Biochemist: The target is the circadian clock protein KaiB from an unclassified Mesorhizobium: MSHNNLSVLRATLRLYIAGDTPAARRALESRLKIQEFAGGIEIETVDILVHPEEAEKAGILATPTLSDESATPPRRLVGDISNIDQVLDYFGYYKKDGGHDHS

The starting antibody Fv, numbered sequentially along each chain, is: VH: EVQLVESGGGLMRPGGSLKLSCAASGFNISDYSMSWVRQTPEKRLEWVAYISSFTDKTYYADTEKGRFTISRDNAKNTLYLQLSSLKIEDTAMYYCVRLWDDYEPKIYWGQGTSVTVSS VL: DIKMTQSPSSMYASLGERVTFTCKASQDIENDLSWFQQRPGKSPKTLIYRADNLDDGVPSRFSGSGSGQDYSLTISSLEYEDMGVYFCLQDYTIPLTFGGGTKLELK

Predicted structure:
Amino acid sequence: MSHNNLSVLRATLRLYIAGDTPAARRALESRLKIQEFAGGIEIETVDILVHPEEAEKAGILATPTLSDESATPPRRLVGDISNIDQVLDYFGYYKKDGGHDHS
Amino acid sequence: EVQLVESGGGLMRPGGSLKLSCAASGFNISDYSMSWVRQTPEKRLEWVAYISSFTDKTYYADTEKGRFTISRDNAKNTLYLQLSSLKIEDTAMYYCVRLWDDYEPKIYWGQGTSVTVSS
Amino acid sequence: DIKMTQSPSSMYASLGERVTFTCKASQDIENDLSWFQQRPGKSPKTLIYRADNLDDGVPSRFSGSGSGQDYSLTISSLEYEDMGVYFCLQDYTIPLTFGGGTKLELK
Repeated sequence: MSHNNLSVLRATLRLYIAGDTPAARRALESRLKIQEFAGGIEIETVDILVHPEEAEKAGILATPTLSDESATPPRRLVGDISNIDQVLDYFGYYKKDGGHDHS
Repeated sequence: EVQLVESGGGLMRPGGSLKLSCAASGFNISDYSMSWVRQTPEKRLEWVAYISSFTDKTYYADTEKGRFTISRDNAKNTLYLQLSSLKIEDTAMYYCVRLWDDYEPKIYWGQGTSVTVSS
Repeated sequence: DIKMTQSPSSMYASLGERVTFTCKASQDIENDLSWFQQRPGKSPKTLIYRADNLDDGVPSRFSGSGSGQDYSLTISSLEYEDMGVYFCLQDYTIPLTFGGGTKLELK
């Protein structure tokens, strides 16, 4: 992605949640670990109860969903994203140096 | 002992307003996500609203969105549901329900208060 | 919205019989499922939380099982006091949704 698009910030991945439930909280905790382990990944969180139009445009039918909307077709993981190694492998990211395998 | 006691129900005409109360004891209401759930005359259970212990955000079922308001007064340890623009289909037993905190996903039901809407 | 489908809608069983109710979610709900009992004329009472954890004071003849989309409630030996309606609830995502209930009657 070009850095010359200074007026537009783009998230690497999107995490779709629905409200403030224990499952949404678990997904948000996993988001933090994914960002920490991969370094430099930005995960934008979209609450579909606040932004239903975003879910409709993306065709999100279930939450939580972690999605790479820049892929064609979009690549998505639905439900439990707590296995950080599987998530990073699915999206093609490497763990940053200094961490040990936490799978 | 955990106790939830609802009050404020009654017989109403369509278009009316009513405020339900739920007095909690045995725990601090601010520590739990709290909810209203209603049971229709057909005995179907329907979630109405909840207020989060994590963020204080409020969430509503689509069918009553914009007509009902959930709130709480932590000093009085009391949960409220303001019902507005009442419809006949709002007729139900309204239950105060304790949902969850971080470590205790046990759901606890109150005794209920009856709301009847008829013309 | 997650649809919760309970089966059967009603059943008759004899004292001492083993009975099982099922609840199917339209998607994986990661064990965020509770079971409630509503005796005639009473408010619902929690039996099971997080799919398989017995609530305090609930008789040990009750047990929950399942994962993913498929969950079950079992009464190992039916007692007279177990008559009533049994509901499941998913609290995995908003809107919170209930099953339609299973009415249990004694023969």

Structural biologist: None of these binders has been made or tested; structures and outcomes alike are predictions.

Biochemist: If the first candidate carries heavy Y59S, what do you anticipate for binding?

Structural biologist: A predicted decline. Heavy Tyr59, in CDR-H2, rests against the target's Gly19 and Leu49. Serine is probably too short to cover that patch, and the candidate has no reliable placement. We keep the starting design.

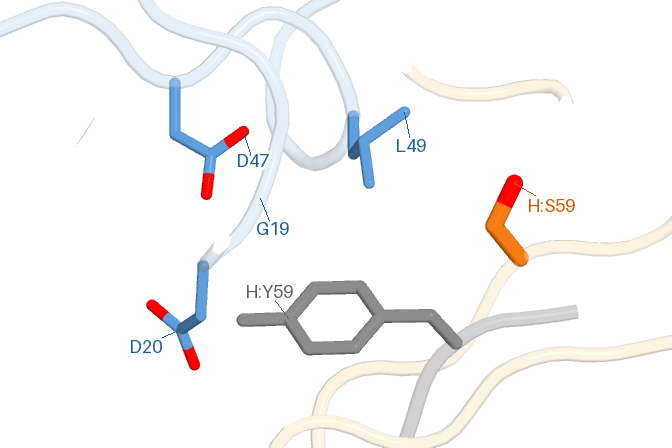
Heavy Y59S near the target's Gly19, Asp20, Asp47 and Leu49, with the old side chain gray, the new orange and the target blue. Only one of the repeated predictions is pictured each time, with dashes for its possible hydrogen bonds; only those that persist from model to model count as bonds in the text.

Biochemist: True or false: light D91Y would favor binding.

Structural biologist: True, as modelled. In CDR-L3, aspartate only grazes the target's Thr21 and Pro22, whereas tyrosine packs against Pro22, and aromatic rings often suit proline. Hydrogen bonds also appear from heavy Tyr59 to the target's Asp47 and from heavy Trp100 to its Asp20 backbone. This becomes the working design.

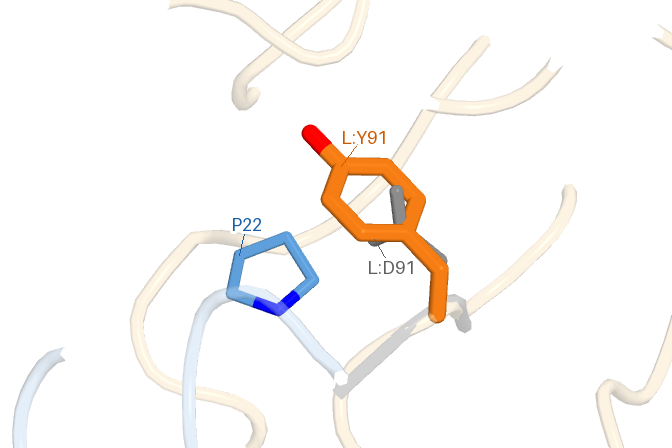
Light D91Y beside the target's Pro22.

Biochemist: Would light Y91F be worth keeping?

Structural biologist: No, predicted binding falls sharply. Phenylalanine retains the ring that meets the target's Pro22, yet the complex becomes uncertain. The hydroxyl seems to matter, though the contacts don't show why.

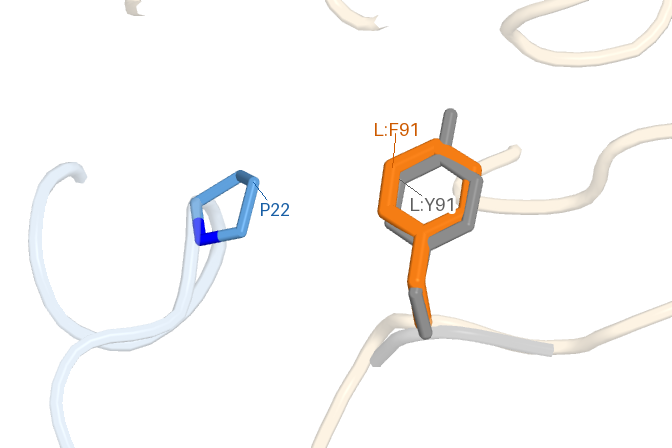
Light Y91F overlaid on the earlier pose, by the target's Pro22.

Biochemist: Would light D32E be preferred over the working design?

Structural biologist: No, it is expected to bind much worse. Light Asp32, in CDR-L1, forms a salt bridge with Arg26 on a target helix. Glutamate keeps the charge but gives no dependable pose, so its extra length may be the problem.

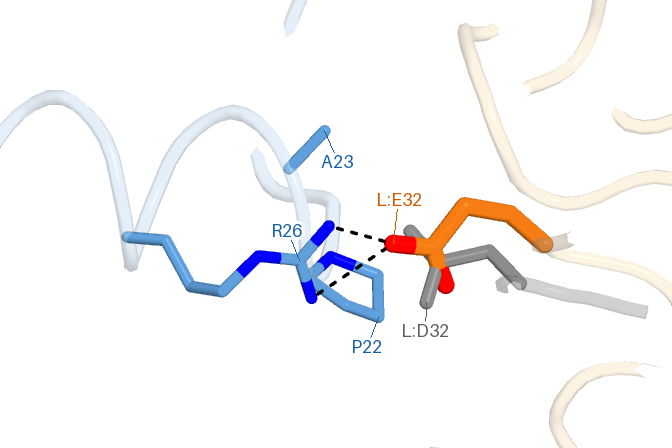
Light D32E near the target's Pro22, Ala23 and Arg26.

Biochemist: What would you anticipate from light Y91R?

Structural biologist: A steep predicted decline, with no settled binding mode. A flexible, charged chain probably substitutes poorly for tyrosine against the target's Pro22.

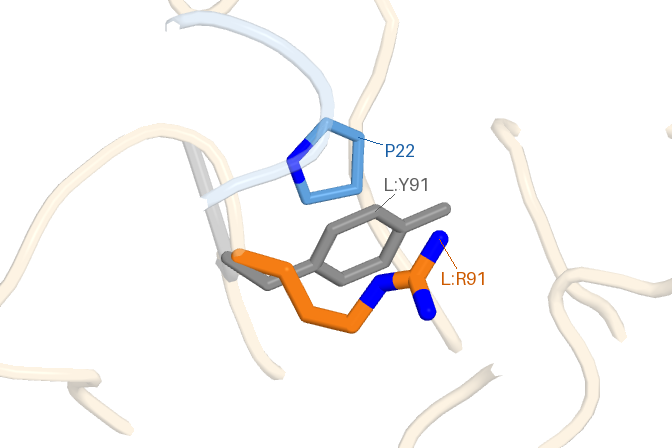
Light Y91R overlaid on the earlier pose, by the target's Pro22.

Biochemist: True or false: heavy Y50F/light R50K/light Y91R would favor binding.

Structural biologist: False; the prediction is far worse, and the placement unclear. Heavy Tyr50 loses the hydroxyl that can account for its hydrogen bond to the target's Asp20 backbone, while light position 50 stays positive where arginine sits near the target's Arg26. Light Y91R is damaging alone, so we can't judge the other two.

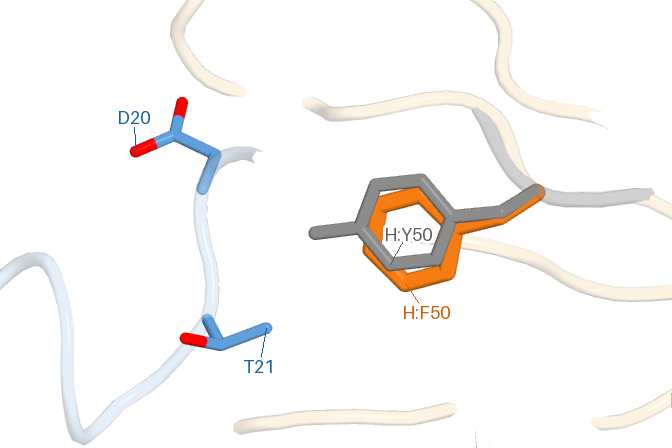
Heavy Y50F overlaid on the earlier pose, near the target's Asp20 and Thr21.

Biochemist: Is heavy Y59D worth adopting?

Structural biologist: No, modelled binding drops heavily. The tyrosine now covers the target's Gly19 and Leu49 and hydrogen-bonds to its Asp47. Aspartate yields no trustworthy complex. As with serine, losing the ring probably hurts, and negative charge near Asp47 may add to that.

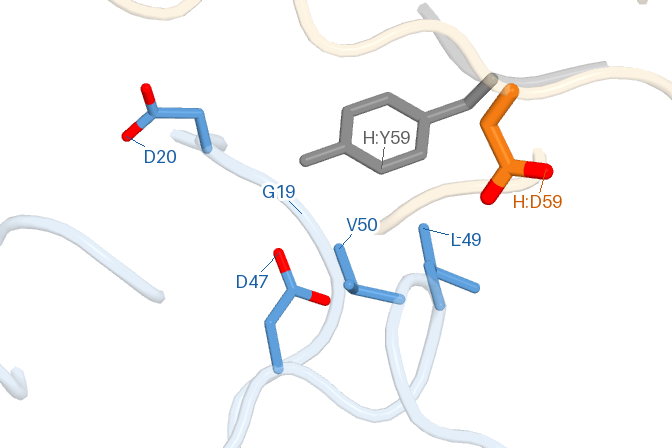
Heavy Y59D overlaid on the earlier pose, near the target's Gly19, Asp47 and Leu49.

Biochemist: Would heavy F54Y engage the target better?

Structural biologist: No, the working design is predicted to bind far better. Heavy Phe54, in CDR-H2, lies against the target's Asp20. An added hydroxyl leaves the pose unresolved, for reasons the contacts don't reveal.

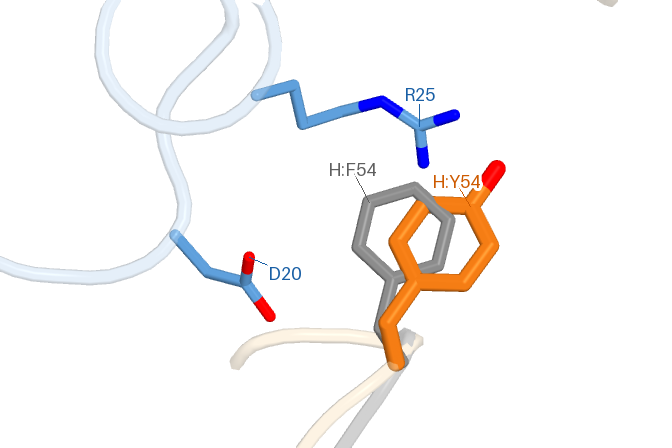
Heavy F54Y overlaid on the earlier pose, near the target's Asp20 and Arg25.

Biochemist: What do you expect of heavy S52G/heavy D102T/light D32N?

Structural biologist: A large computed decline, without a credible pose. Heavy Ser52 hydrogen-bonds to the target's Asp20, while heavy Asp102 and light Asp32 pair with its Arg25 and Arg26. The changes remove a hydroxyl and both charges together, so none can be singled out.

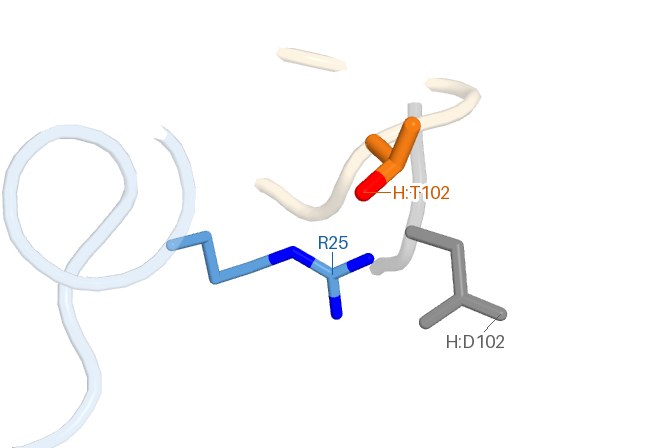
Heavy D102T overlaid on the earlier pose, by the target's Arg25.

Biochemist: True or false: light Y92Q would help binding.

Structural biologist: False; it is strongly disfavored in the prediction. Light Tyr92, in CDR-L3, leans on the target's Ala23 and Pro64. Glutamine finds no convincing fit, plausibly because those nonpolar residues suit a broad ring.

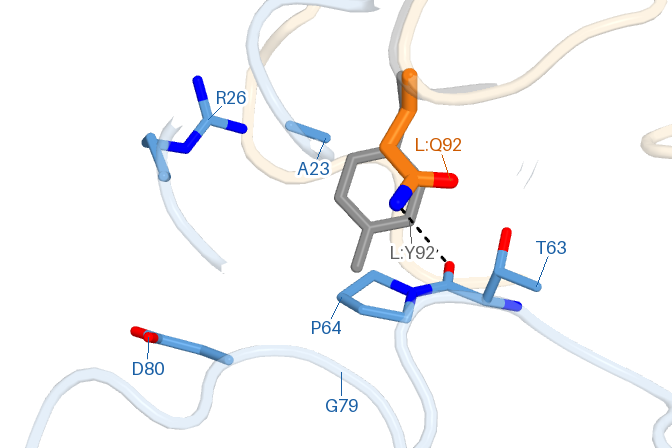
Light Y92Q near the target's Ala23, Arg26 and Pro64.

Biochemist: Would you keep light I94H?

Structural biologist: No, expected binding is much poorer. Light Ile94, in the same loop, touches the target's Thr21 and Leu49. With histidine the arrangement is doubtful; a polar ring may sit badly beside that leucine.

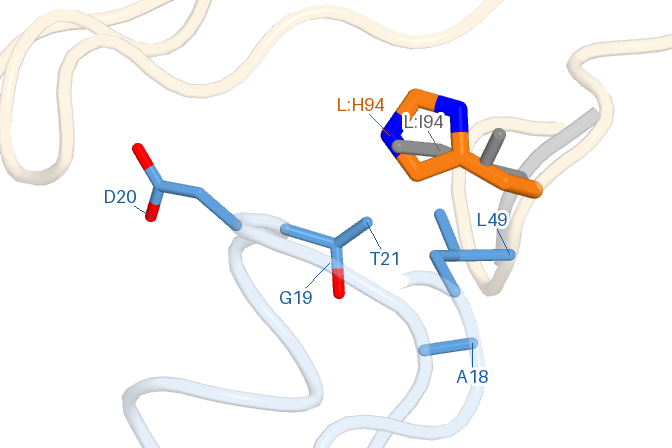
Light I94H near the target's Gly19, Thr21 and Leu49.

Biochemist: Would heavy D102H be preferred?

Structural biologist: No, it falls far behind in predicted binding. Heavy Asp102, in CDR-H3, makes the salt bridge to the target's Arg25. Histidine lacks the negative charge, which likely explains why no clear pose emerges.

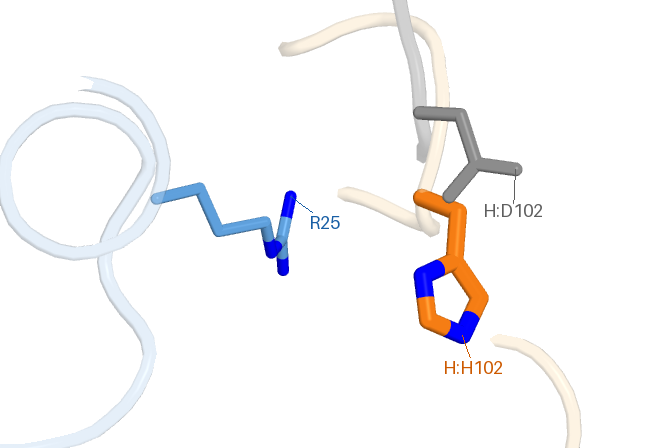
Heavy D102H beside the target's Arg25.

Biochemist: What outcome do you anticipate for light L96F?

Structural biologist: A predicted improvement. Leucine at this CDR-L3 position has no consistent target contact, but the larger phenylalanine reaches the target's Thr21. Heavy Tyr59 trades its hydrogen bond to Asp47 for one to the target's Asp20 backbone. Heavy Trp100 loses its own bond to that backbone and its packing on Thr21. The new contacts apparently outweigh the losses, and this becomes the working design.

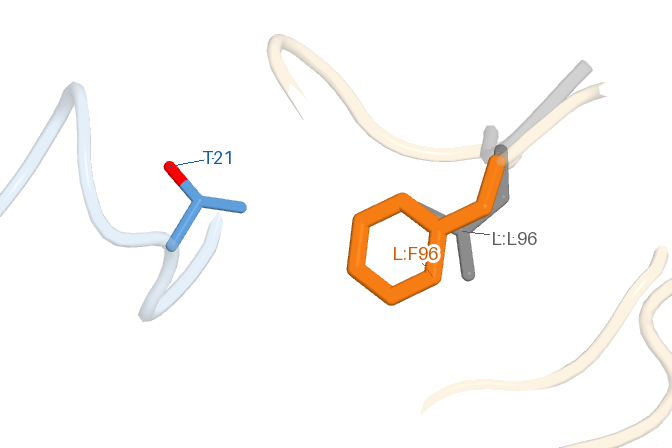
Light L96F beside the target's Thr21.

Biochemist: True or false: heavy K57S/light D55A/light I94L would favor binding.

Structural biologist: True, by prediction, and all three carry forward. Heavy Lys57, in CDR-H2, only brushes the target's Asp47 and Val50, whereas the compact serine settles against its Leu49. Light Leu94 keeps isoleucine's contact with Leu49, though not with Thr21. Light position 55, in CDR-L2, makes no lasting contact either way. A closer fit around Leu49 may help, but no single change can take the credit.

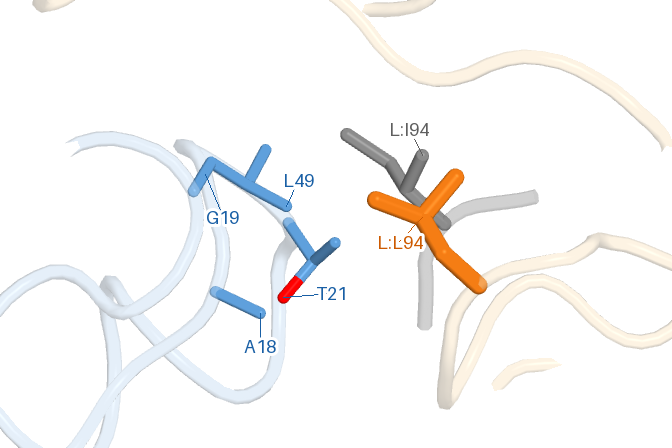
Light I94L near the target's Gly19, Thr21 and Leu49.

Biochemist: Would heavy S53R/heavy P105V/light F96H be worth adopting?

Structural biologist: No, computed binding worsens greatly, and the pose is uncertain. Heavy Ser53 hydrogen-bonds to the target's Asp20, heavy Pro105 skims its Pro22, and light Phe96 meets its Thr21. Arginine could crowd the site, valine reshape CDR-H3, or histidine pack poorly; we can't separate them.

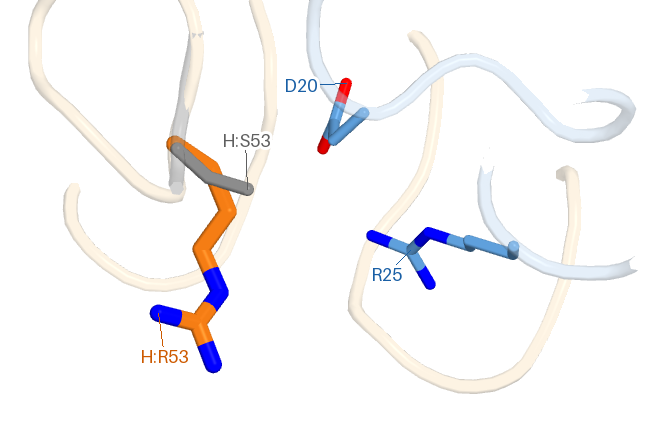
Heavy S53R overlaid on the earlier pose, near the target's Asp20 and Arg25.

Biochemist: Would heavy Y50N be preferred over the working design?

Structural biologist: No, it is modelled as binding far worse. By now heavy Tyr50, in CDR-H2, hydrogen-bonds to both the side chain and backbone of the target's Asp20 and contacts its Leu49. Asparagine, probably too short, holds no steady contact. Heavy Tyr59 regains its bond to the target's Asp47, but that doesn't compensate.

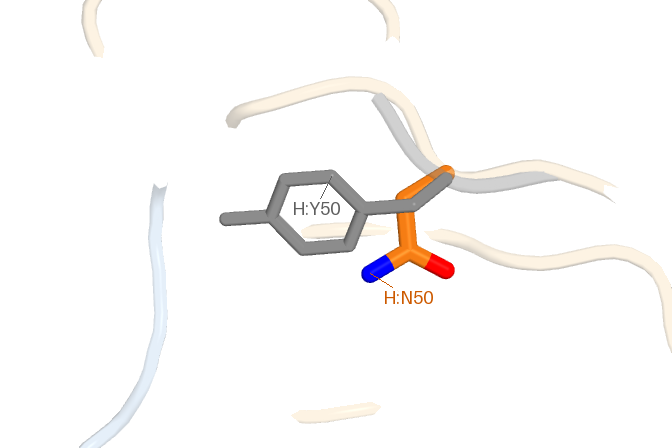
Heavy Y50N with the old binder overlaid on the new pose, and no target residue near enough to draw.

Biochemist: What do you anticipate from heavy S57Q/light D32S/light R50I?

Structural biologist: A major predicted decline, with no reliable complex. Isoleucine removes a positive charge near the target's Arg26, but serine removes the salt-bridge partner of that same arginine. Glutamine also enlarges heavy position 57, which rests on the target's Leu49. Losing the bridge is a plausible cause, though it isn't isolated.

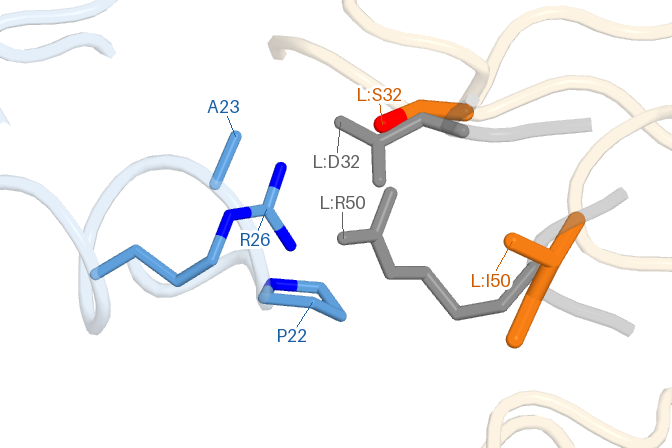
Light D32S/light R50I near the target's Pro22, Ala23 and Arg26.

Biochemist: True or false: heavy Y59E/heavy P105A/light F96Y would favor binding.

Structural biologist: False; predicted binding is much weaker and the placement ambiguous. Glutamate replaces a ring lying on the target's Leu49, alanine replaces the proline just reaching its Pro22, and tyrosine adds a hydroxyl to the ring against its Thr21. Earlier results at heavy position 59 make glutamate a suspect, but any could contribute.

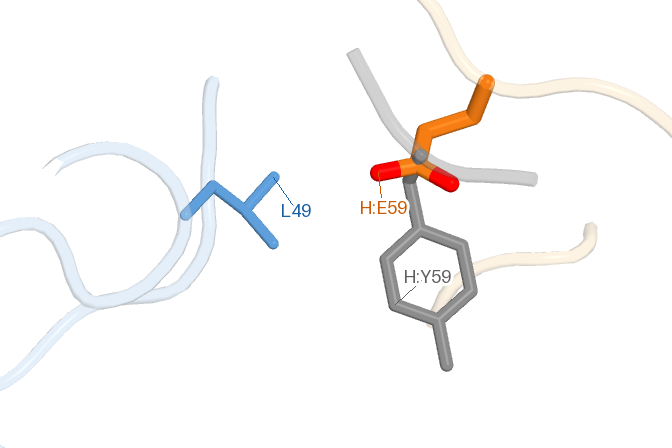
Heavy Y59E beside the target's Leu49.

Biochemist: Which design is best overall?

Structural biologist: The one carrying heavy K57S/light D55A/light D91Y/light I94L/light L96F. It is predicted to bind far better than the start, with moderate confidence in the interface.

Its sequence is: VH: EVQLVESGGGLMRPGGSLKLSCAASGFNISDYSMSWVRQTPEKRLEWVAYISSFTDSTYYADTEKGRFTISRDNAKNTLYLQLSSLKIEDTAMYYCVRLWDDYEPKIYWGQGTSVTVSS VL: DIKMTQSPSSMYASLGERVTFTCKASQDIENDLSWFQQRPGKSPKTLIYRADNLADGVPSRFSGSGSGQDYSLTISSLEYEDMGVYFCLQYYTLPFTFGGGTKLELK

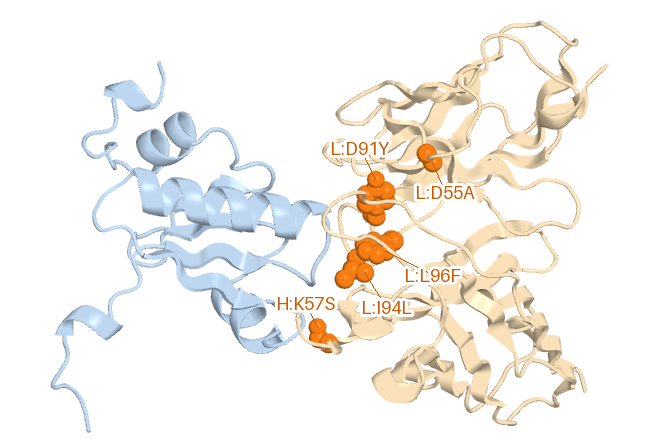
The final complex, with the target pale blue, the binder pale orange and side chains that differ from the start as orange spheres.

Biochemist: So what does this target want from a binder?

Structural biologist: The predictions favor hydrogen-bond donors around the target's Asp20, supplied by heavy Ser33, Tyr50, Ser53 and Trp100, with heavy Phe54 packed alongside. They favor acidic partners for its helical arginines: heavy Asp102 for Arg25, and light Glu30 and Asp32 for Arg26.

Aromatic rings suit the stretch between: light Phe96 on the target's Thr21, light Tyr91 on Pro22, and light Tyr92 on Ala23 and Pro64. The target's Leu49 is covered by heavy Tyr50, Ser57 and Tyr59, plus the aliphatic light Leu94.

The predictions argue against swapping the contacting tyrosines for smaller polar or charged residues, removing the salt-bridge charges, or putting histidine at light position 94. Even conservative changes need caution, since light Y91F, light D32E and heavy F54Y are each strongly disfavored.